Mutations in a nanobody against a DUF86 domain-containing protein

Target, a DUF86 domain-containing protein from Planctomycetota: MPRDRSDFKYVWDMLEAAKVVTSLTATKTLAEYEADIALRYAVERGVEIIGEAARGVSDDFREKHHNIPWSAIIATRHIIAHEYGDLQHDKLWRIATTHIPSLMTQLEAIIATNPPPRSN

Starting nanobody (VHH): QVQLQESGGGLVQPGGSLRLSCAASGDTKNIQRIGWYRQAPGHQRELVAVKADYGPPKYTESVKGRFTISRDNARKMVYLQMNSLKPEDTAVYYCNAEYEDVINGVWVKRDYWGQGTQVTVSS

Predicted structure:
């Protein structure tokens, strides 16, 4: 069904962005993150991509996987846009280093039980 | 915090109707999924009906066509209209709300439950 294929595309997009965010932060400290504007922009964009992809996932799919906090994931971009500077950085850092790896594990499990079609 | 209070349970004959109500109070703006579960003696608690934020209602197969869930966000109420009731619908019915928020860099996800309301279908 086209809807089901779209859902797994969005889940794949979320997973790939989560891997990038995790890779970018894995060897860094909060202090290094706060001092490095390029790293902050990359993480901000990665988190934004995760949220944008999550918005594309159908309601049926979200209900099937309602253990994933879809609304909190989508709402995370408000940290990027609405709160004051330095407090925003430490809050986004916390999401990127603690919640994104956990989300990555959940998305990997979904993909493992519904692997993408074989590519030729 | 979210608090849930059910009402509307009771004794009804087969074929009859009941309307269950769930009043939500507290931080209700972040409730993303709300619905009804039921538990008969000696059975596991099972989903009956649920309404997620923007999706259509979902129902367990045994109640489709007979039960209707509706949500009044302005009054912070959720209803379960139960028609064509059968003895096998006898159970304690629980309101459940799933809450999600982003607070201080934490993805918060919590479940809240009411105390339950008894529905008994017998002649």
């Amino acid at each position: 069904m086209p809807r089901d294929r779209s859902d797994f595309k969005y889940v794949w997009d979320m997973l790939e962005a989560a891997k990038v965010v995790t890779s970018l932060t894995a060897t860094k400290t909060l202090a290094e993150y706060e001092a490095d504007i390029a790293l902050r922009y990359a993480v901000e964009r990665g988190v934004e991509i995760i949220g944008e992809a999550a918005r594309g996932v159908s309601d049926d799919f979200r209900e099937k996987h309602h253990n994933i906090p879809w609304s909190a994931i989508i709402a995370t971009r408000h940290i990027i846009a609405h709160e004051y500077g330095d407090l925003q950085h430490d809050k986004l850092w916390r999401i990127a280093t603690t919640h994104i790896p956990s989300l990555m594990t959940q998305l990997e499990a979904i993909i493992a039980t519904n692997p993408p079609p074989r590519s030729n | 915090q979210v608090q849930l209070q059910e009402s509307g349970g009771g004794l009804v004959q087969p074929g009859g109707s009941l309307r269950l109500s769930c009043a939500a109070s507290g931080d209700t703006k972040n409730i993303q999924r709300i619905g009804w579960y039921r538990q008969a003696p000696g059975h596991q608690r099972e989903l009956v009906a649920v309404k997620a934020d923007y999706g259509p209602p979902k129902y367990t197969e045994s109640v489709k066509g007979r039960f209707t869930i509706s949500r009044d966000n302005a009054r912070k109420m959720v209803y379960l209209q139960m028609n064509s009731l059968k003895p096998e619908d006898t159970a304690v019915y629980y309101c459940n709300a799933e809450y999600e928020d982003v607070i201080n860099g934490v993805w918060v996800k919590r479940d809240y439950w009411g105390q339950g309301t008894q529905v008994t279908v017998s002649s």

The site is mostly helical. It has an acidic stretch (D59, D60, E63), a loop running from H66 to P69, and a largely hydrophobic patch around A72, I73, I95, I100 and L103. Nanobody CDR1 and CDR2 meet the acidic stretch, while CDR3 lies along the loop and the patch.

Numbering is sequential along each chain and follows no antibody scheme, and all mutations are in the nanobody. Every structure and binding effect described here is a computational prediction, not a measurement. Each variant is made from and compared with the current lead, which is initially the starting nanobody.

1. V50Y/E100W introduces two aromatic side chains. V50 in CDR2 only grazes target E63, while E100 in CDR3 rests against target P69 and S71 and hydrogen-bonds to the backbone of S71 and A72. Swap in V50Y/E100W and the nanobody ends up a far weaker binder in the prediction. No reliable bound structure emerges. Losing the glutamate's hydrogen bonds is a plausible cause, but the tyrosine may also contribute.

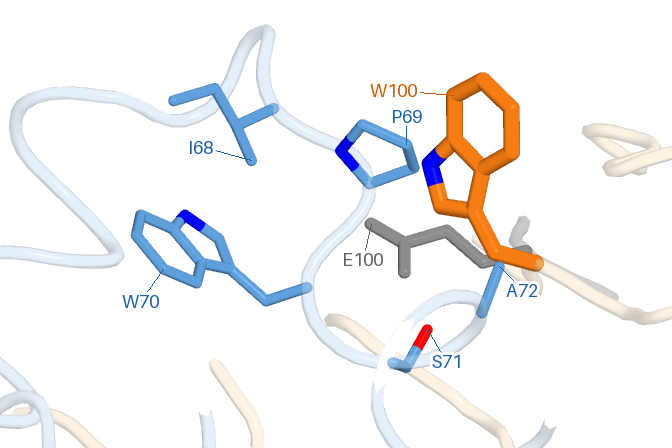
E100W beside target P69, S71 and A72, with the old side chain in gray, the new one in orange and target residues in blue. Only one of the repeated predictions is pictured each time, with dashes for its possible hydrogen bonds; the text follows the consensus of the predictions, so the two can differ.

2. W107T shrinks a CDR3 residue that sits among target A72, I73, I95, H99, I100 and L103. The tryptophan also hydrogen-bonds to target T76 and, through its backbone, to H99. Assessed for binding to the target, the variant is predicted to bind far less strongly than the current lead. Its placement on the target is uncertain. Threonine is probably too small to cover the hydrophobic patch or reach T76 as the indole ring does.

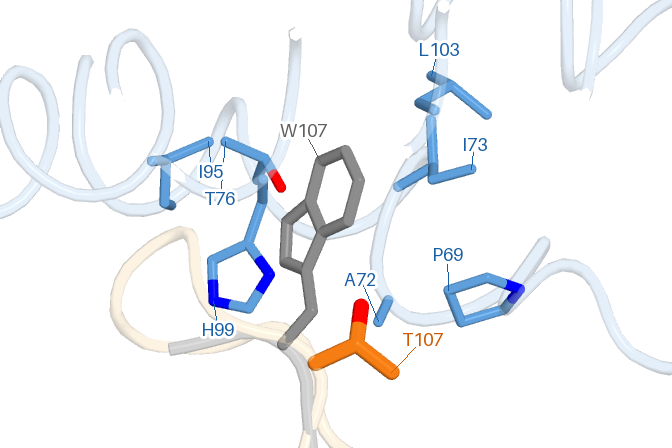
W107T overlaid on the earlier design's pose, with target A72, I73, T76, I95 and H99.

3. G55F adds a phenyl ring in CDR2, where the glycine backbone hydrogen-bonds to target D59. G55F makes predicted binding much weaker. There is no dependable pose, so contacts do not explain the loss. A wholly nonpolar ring may sit poorly beside the acidic stretch, or it may disturb the loop in this particular sequence.

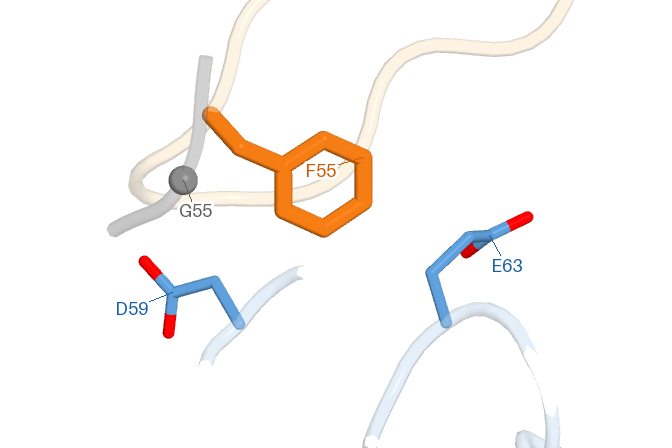
G55F with target D59 and E63.

4. G105S/V106T places two hydroxyl groups in CDR3. G105 has only glancing contact with target K91, R94, I95 and H99, and V106 leans on target R94. The G105S/V106T substitution is predicted to reduce affinity for the target sharply. The complex cannot be modelled with confidence. Small polar side chains might alter the loop just ahead of nanobody W107, although the two mutations' effects cannot be separated.

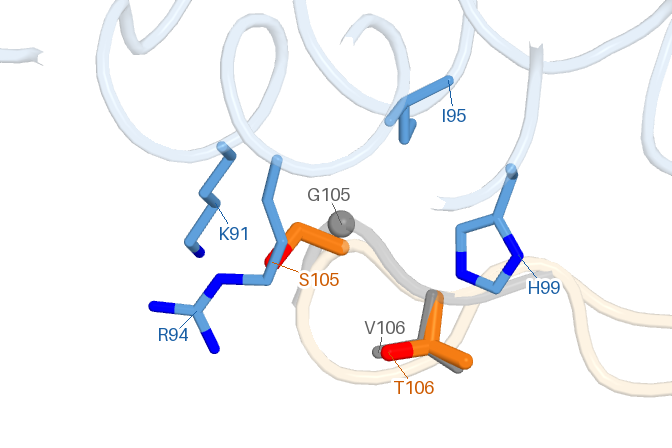
G105S/V106T with target K91, R94, I95 and H99.

5. Q32E turns an amide into a carboxylate in CDR1, where Q32 lies against target S71 and hydrogen-bonds to it. Swap in Q32E and the nanobody is expected to end up a much weaker binder. No trustworthy pose shows the new contacts. The two side chains have nearly the same shape, so the likely cause is the loss of a hydrogen-bond donor or the added negative charge. That charge could be awkward with nanobody E100 already bound at the same serine.

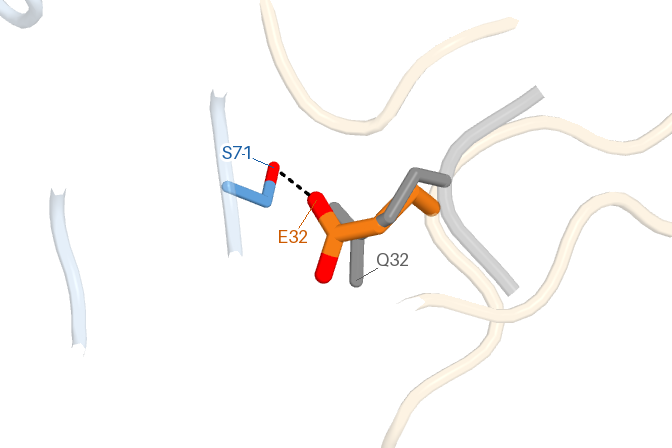
Q32E with target S71.

6. G55L/V106S changes the glycine whose backbone bonds to target D59 and the valine that rests on target R94. In the computed assessment, this variant binds less strongly than the current lead. L55 lies against D59 without the hydrogen bond, S106 contacts target H99 instead of R94, and nanobody W107 picks up target P69. The new contacts apparently fail to make up for the old ones, though neither mutation can be blamed alone.

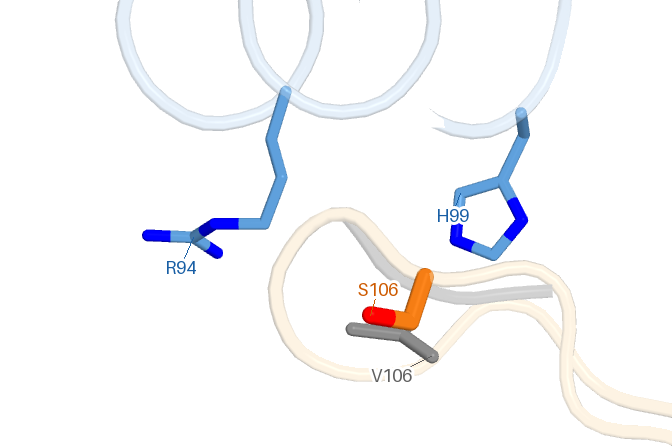
V106S with target R94 and H99.

7. W107L puts an aliphatic side chain in place of the tryptophan that covers the target's hydrophobic patch and bonds to T76. W107L makes modelled binding far weaker. The variant finds no convincing position on the target. Hydrophobic character alone seems insufficient here, since leucine has neither the broad, flat face of the indole nor its NH donor.

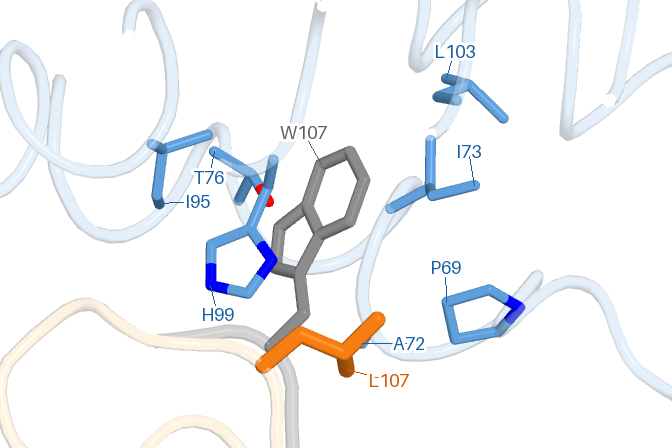
W107L overlaid on the earlier design's pose, with target A72, I73, T76, I95 and L103.

8. N104H/W107A alters N104 in CDR3, which only brushes target K91 and R94, and cuts the tryptophan on the hydrophobic patch back to a methyl group. The double substitution greatly reduces predicted affinity for the target. New contacts cannot be assigned reliably. Given variants 2 and 7, removing the indole is probably enough to account for this, and the effect of the histidine stays unknown.

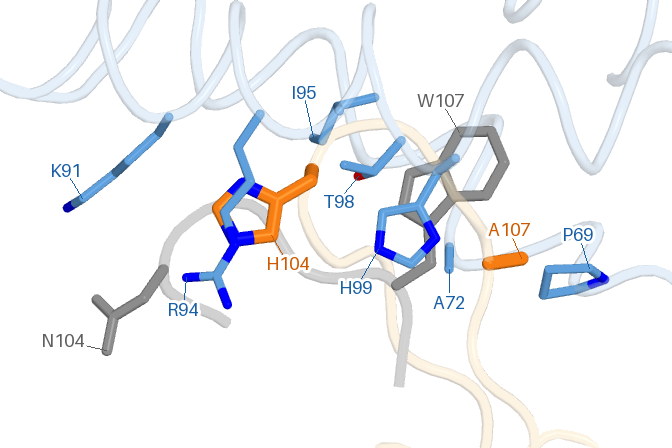
N104H/W107A overlaid on the earlier design's pose, with target A72, K91, R94, I95 and H99.

9. G105L gives a branched hydrophobic side chain to the CDR3 glycine that skims target K91, R94, I95 and H99. Swap in G105L and the nanobody ends up a stronger predicted binder, so this variant becomes the current lead. L105 settles against target T76 and I79, and its backbone hydrogen-bonds to R94. Nanobody W107 adds packing with target V47 and T76, and nanobody V102 with target S71. Nanobody R33 loses its packing with target E63 but keeps their salt bridge. Leucine likely covers nonpolar surface that glycine leaves open, and it may help seat the tryptophan.

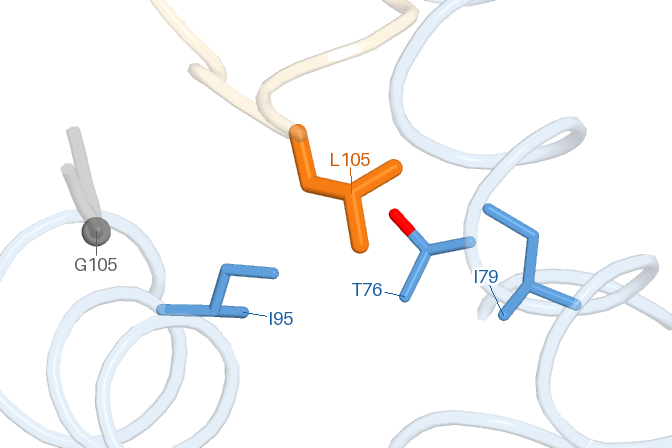
G105L with target T76, I79 and I95, the previous nanobody overlaid on the new pose.

10. R33Q/W107Y changes two separate parts of the interface. R33 in CDR1 forms a salt bridge with target E63 and touches H66, while W107 covers the hydrophobic patch and bonds to target T76. When binding is computed, the variant holds the target far less strongly than the current lead. No well-defined complex results. Tyrosine may be an inadequate stand-in for the larger indole, and glutamine cannot form a salt bridge, so either or both could be responsible.

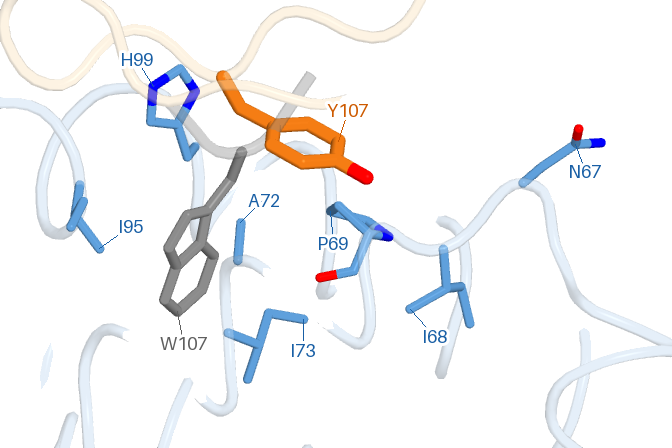
W107Y overlaid on the earlier design's pose, with target P69, A72, I73, I95 and H99.

11. E100M/K109N removes two charges from CDR3. E100 contacts target P69 and S71 and bonds to the backbone of S71 and A72. K109 bonds to the backbone of target H66 and lies along N67 and P69. E100M/K109N makes expected binding much weaker. The bound arrangement is unresolved. Methionine cannot reproduce a carboxylate's hydrogen bonds and asparagine lacks lysine's reach, so the pair probably loosens the hold on the target backbone.

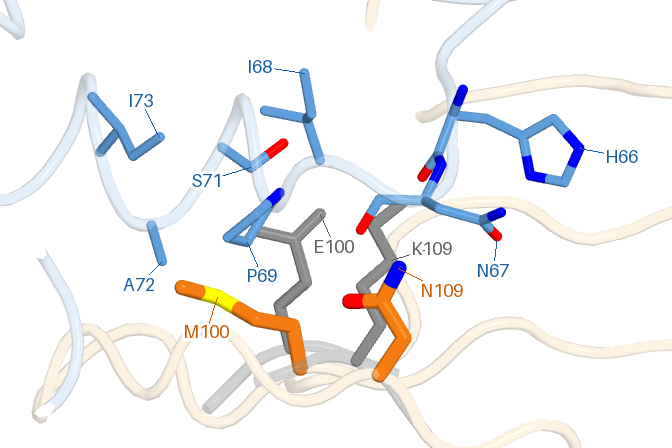
E100M/K109N overlaid on the earlier design's pose, with target H66, N67, P69, S71 and A72.

12. V50R/G55K adds two positive charges to CDR2. In the current lead, V50 has only marginal contact with target E63, as does G55 with target D59. The V50R/G55K substitution severely reduces computed affinity for the target. No credible pose is available to explain why, even though the charges complement the acidic stretch. One possibility is that arginine fits poorly in the strand at the base of CDR2, but neither mutation is tested alone.

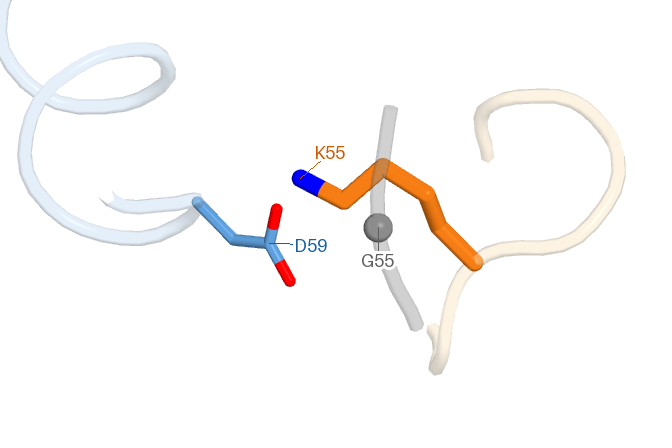
G55K overlaid on the earlier design's pose, with target D59.

13. D53K/I103R reverses a charge in CDR2 and adds one in CDR3. D53 has no consistent target contact, and I103 just reaches target K91. Swap in D53K/I103R and the nanobody is predicted to end up a stronger binder, so both mutations join G105L in the current lead. R103 lies along target I79 and forms a salt bridge with E83, whereas K53 still has no steady partner. Nanobody L105 gains packing with target K91 and I95, and R33 regains it with target E63. Nanobody Y54 stops packing against target R62, and nanobody N104 loses a backbone hydrogen bond to target R94. Arginine plausibly suits this spot because its stem can cross a hydrophobic residue while its tip reaches an acid, though K53 could also help through longer-range attraction.

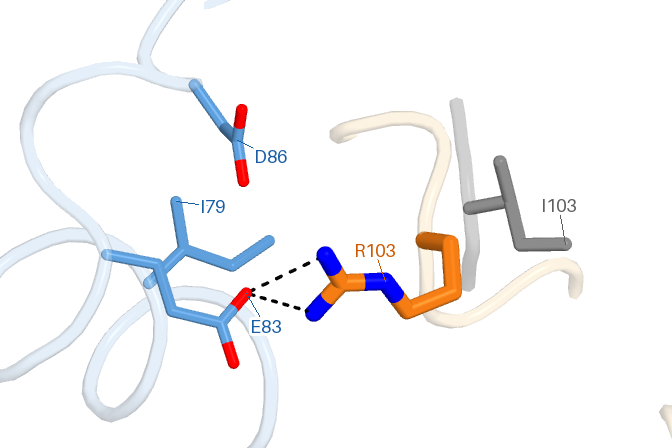
I103R with target I79, E83 and D86.

14. G55Y/R103G enlarges the glycine that grazes target D59 and removes the side chain engaging target I79 and E83. Assessed for binding, the variant is expected to bind about as strongly as the current lead, and it is not carried forward. Y55 contacts target D59, D60 and E63 and hydrogen-bonds to D60, while G103 hardly reaches target A75 and I79. Nanobody K58 moves its salt bridge from target D60 to E63, and nanobody Q32 and K109 lose packing with target S71 and H66, respectively. A gain at position 55 may be offsetting a loss at 103. An aromatic ring can evidently fit at 55 in this sequence, and the hydroxyl may be what distinguishes it from the phenylalanine of variant 3.

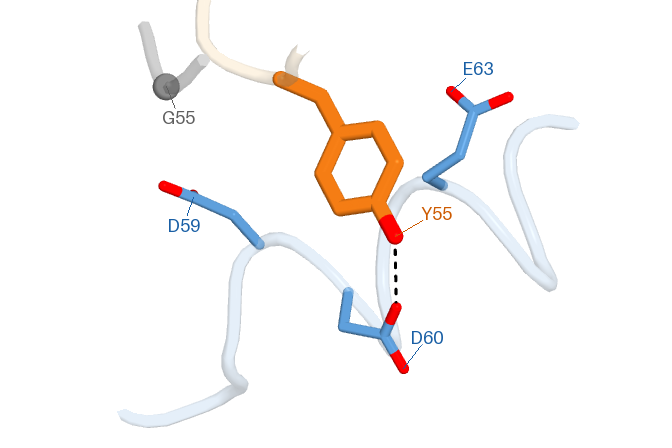
G55Y with target D59, D60 and E63.

15. Y54R/G55V changes neighbouring CDR2 residues that each make only faint contact with target D59. Y54R/G55V makes predicted binding stronger, and the variant becomes the current lead. R54 rests against D59 and forms a salt bridge with it, although it also comes close to the like-charged target R62. V55 sits against target D59 and E63. Nanobody K58 switches its salt bridge from target D60 to E63, while nanobody Q32 and E98 lose packing with target S71 and H66, respectively. The added salt bridge and closer fit probably outweigh those costs, but the credit belongs to the pair.

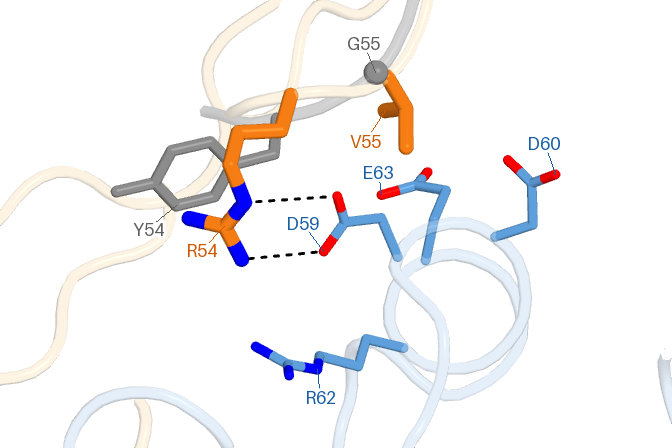
Y54R/G55V with target D59, D60, R62 and E63, the previous nanobody overlaid on the new pose.

16. R103A trims the CDR3 arginine, which now lies along target I79 and forms salt bridges with both E83 and D86. The R103A substitution reduces modelled affinity for the target. A103 keeps only a light contact with I79, and nanobody L105 loses its packing against target L87. As a single mutation, this shows that the arginine contributes to the prediction, most likely through its salt bridges and its long stem.

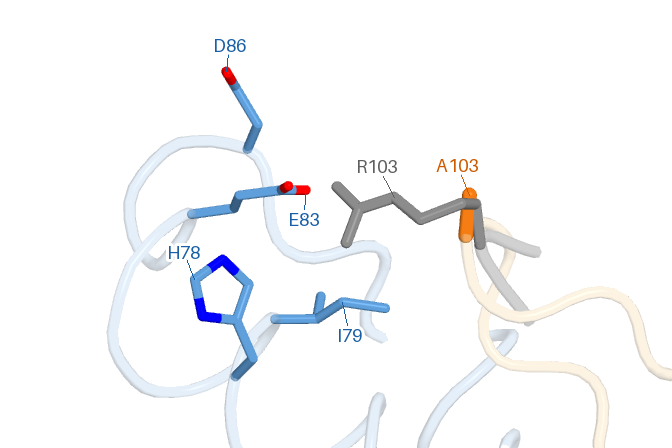
R103A with target H78, I79, E83 and D86.

The best design is variant 15, which carries D53K/Y54R/G55V/I103R/G105L and is predicted to bind far more strongly than the starting nanobody.

Final sequence: QVQLQESGGGLVQPGGSLRLSCAASGDTKNIQRIGWYRQAPGHQRELVAVKAKRVPPKYTESVKGRFTISRDNARKMVYLQMNSLKPEDTAVYYCNAEYEDVRNLVWVKRDYWGQGTQVTVSS

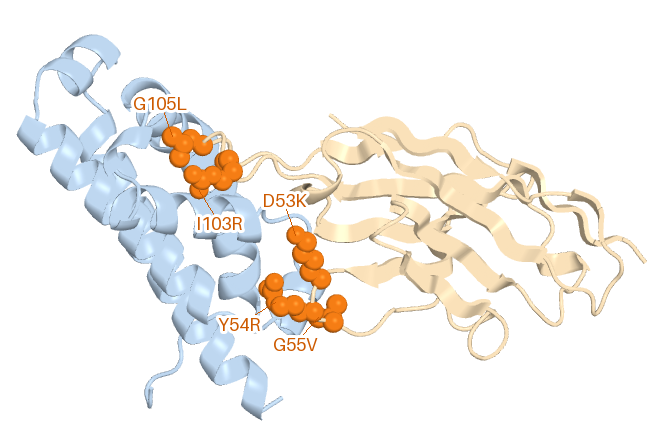
The final complex, with the target in pale blue, the nanobody in pale orange and side chains that differ from the start as orange spheres.

The predictions favor a hydrophobic CDR3 anchor with positive charges on either side. The anchor is a tryptophan at nanobody position 107, covering the target patch around I73 and I95 and bonding to T76, supported by a leucine at 105 against target T76, I79 and I95. On one side, an arginine at 103 reaches target E83 and D86. On the other, nanobody R33, R54 and K58 pair with target D59 and E63, with a compact valine at 55 resting against both acids. Between these regions, the best design keeps nanobody Q32, E98, E100 and K109, whose polar groups hydrogen-bond to target H66, S71 and A72.

The predictions disfavor smaller side chains at 107, glutamate at 32, phenylalanine at 55 and alanine at 103. On the less direct evidence of paired mutations, they also argue against large residues at 50, small polar ones at 105 and 106, and loss of the charged side chains at 33, 100 and 109. Added positive charge is not favored everywhere, and its clearest predicted benefit comes where the side chain reaches a target carboxylate.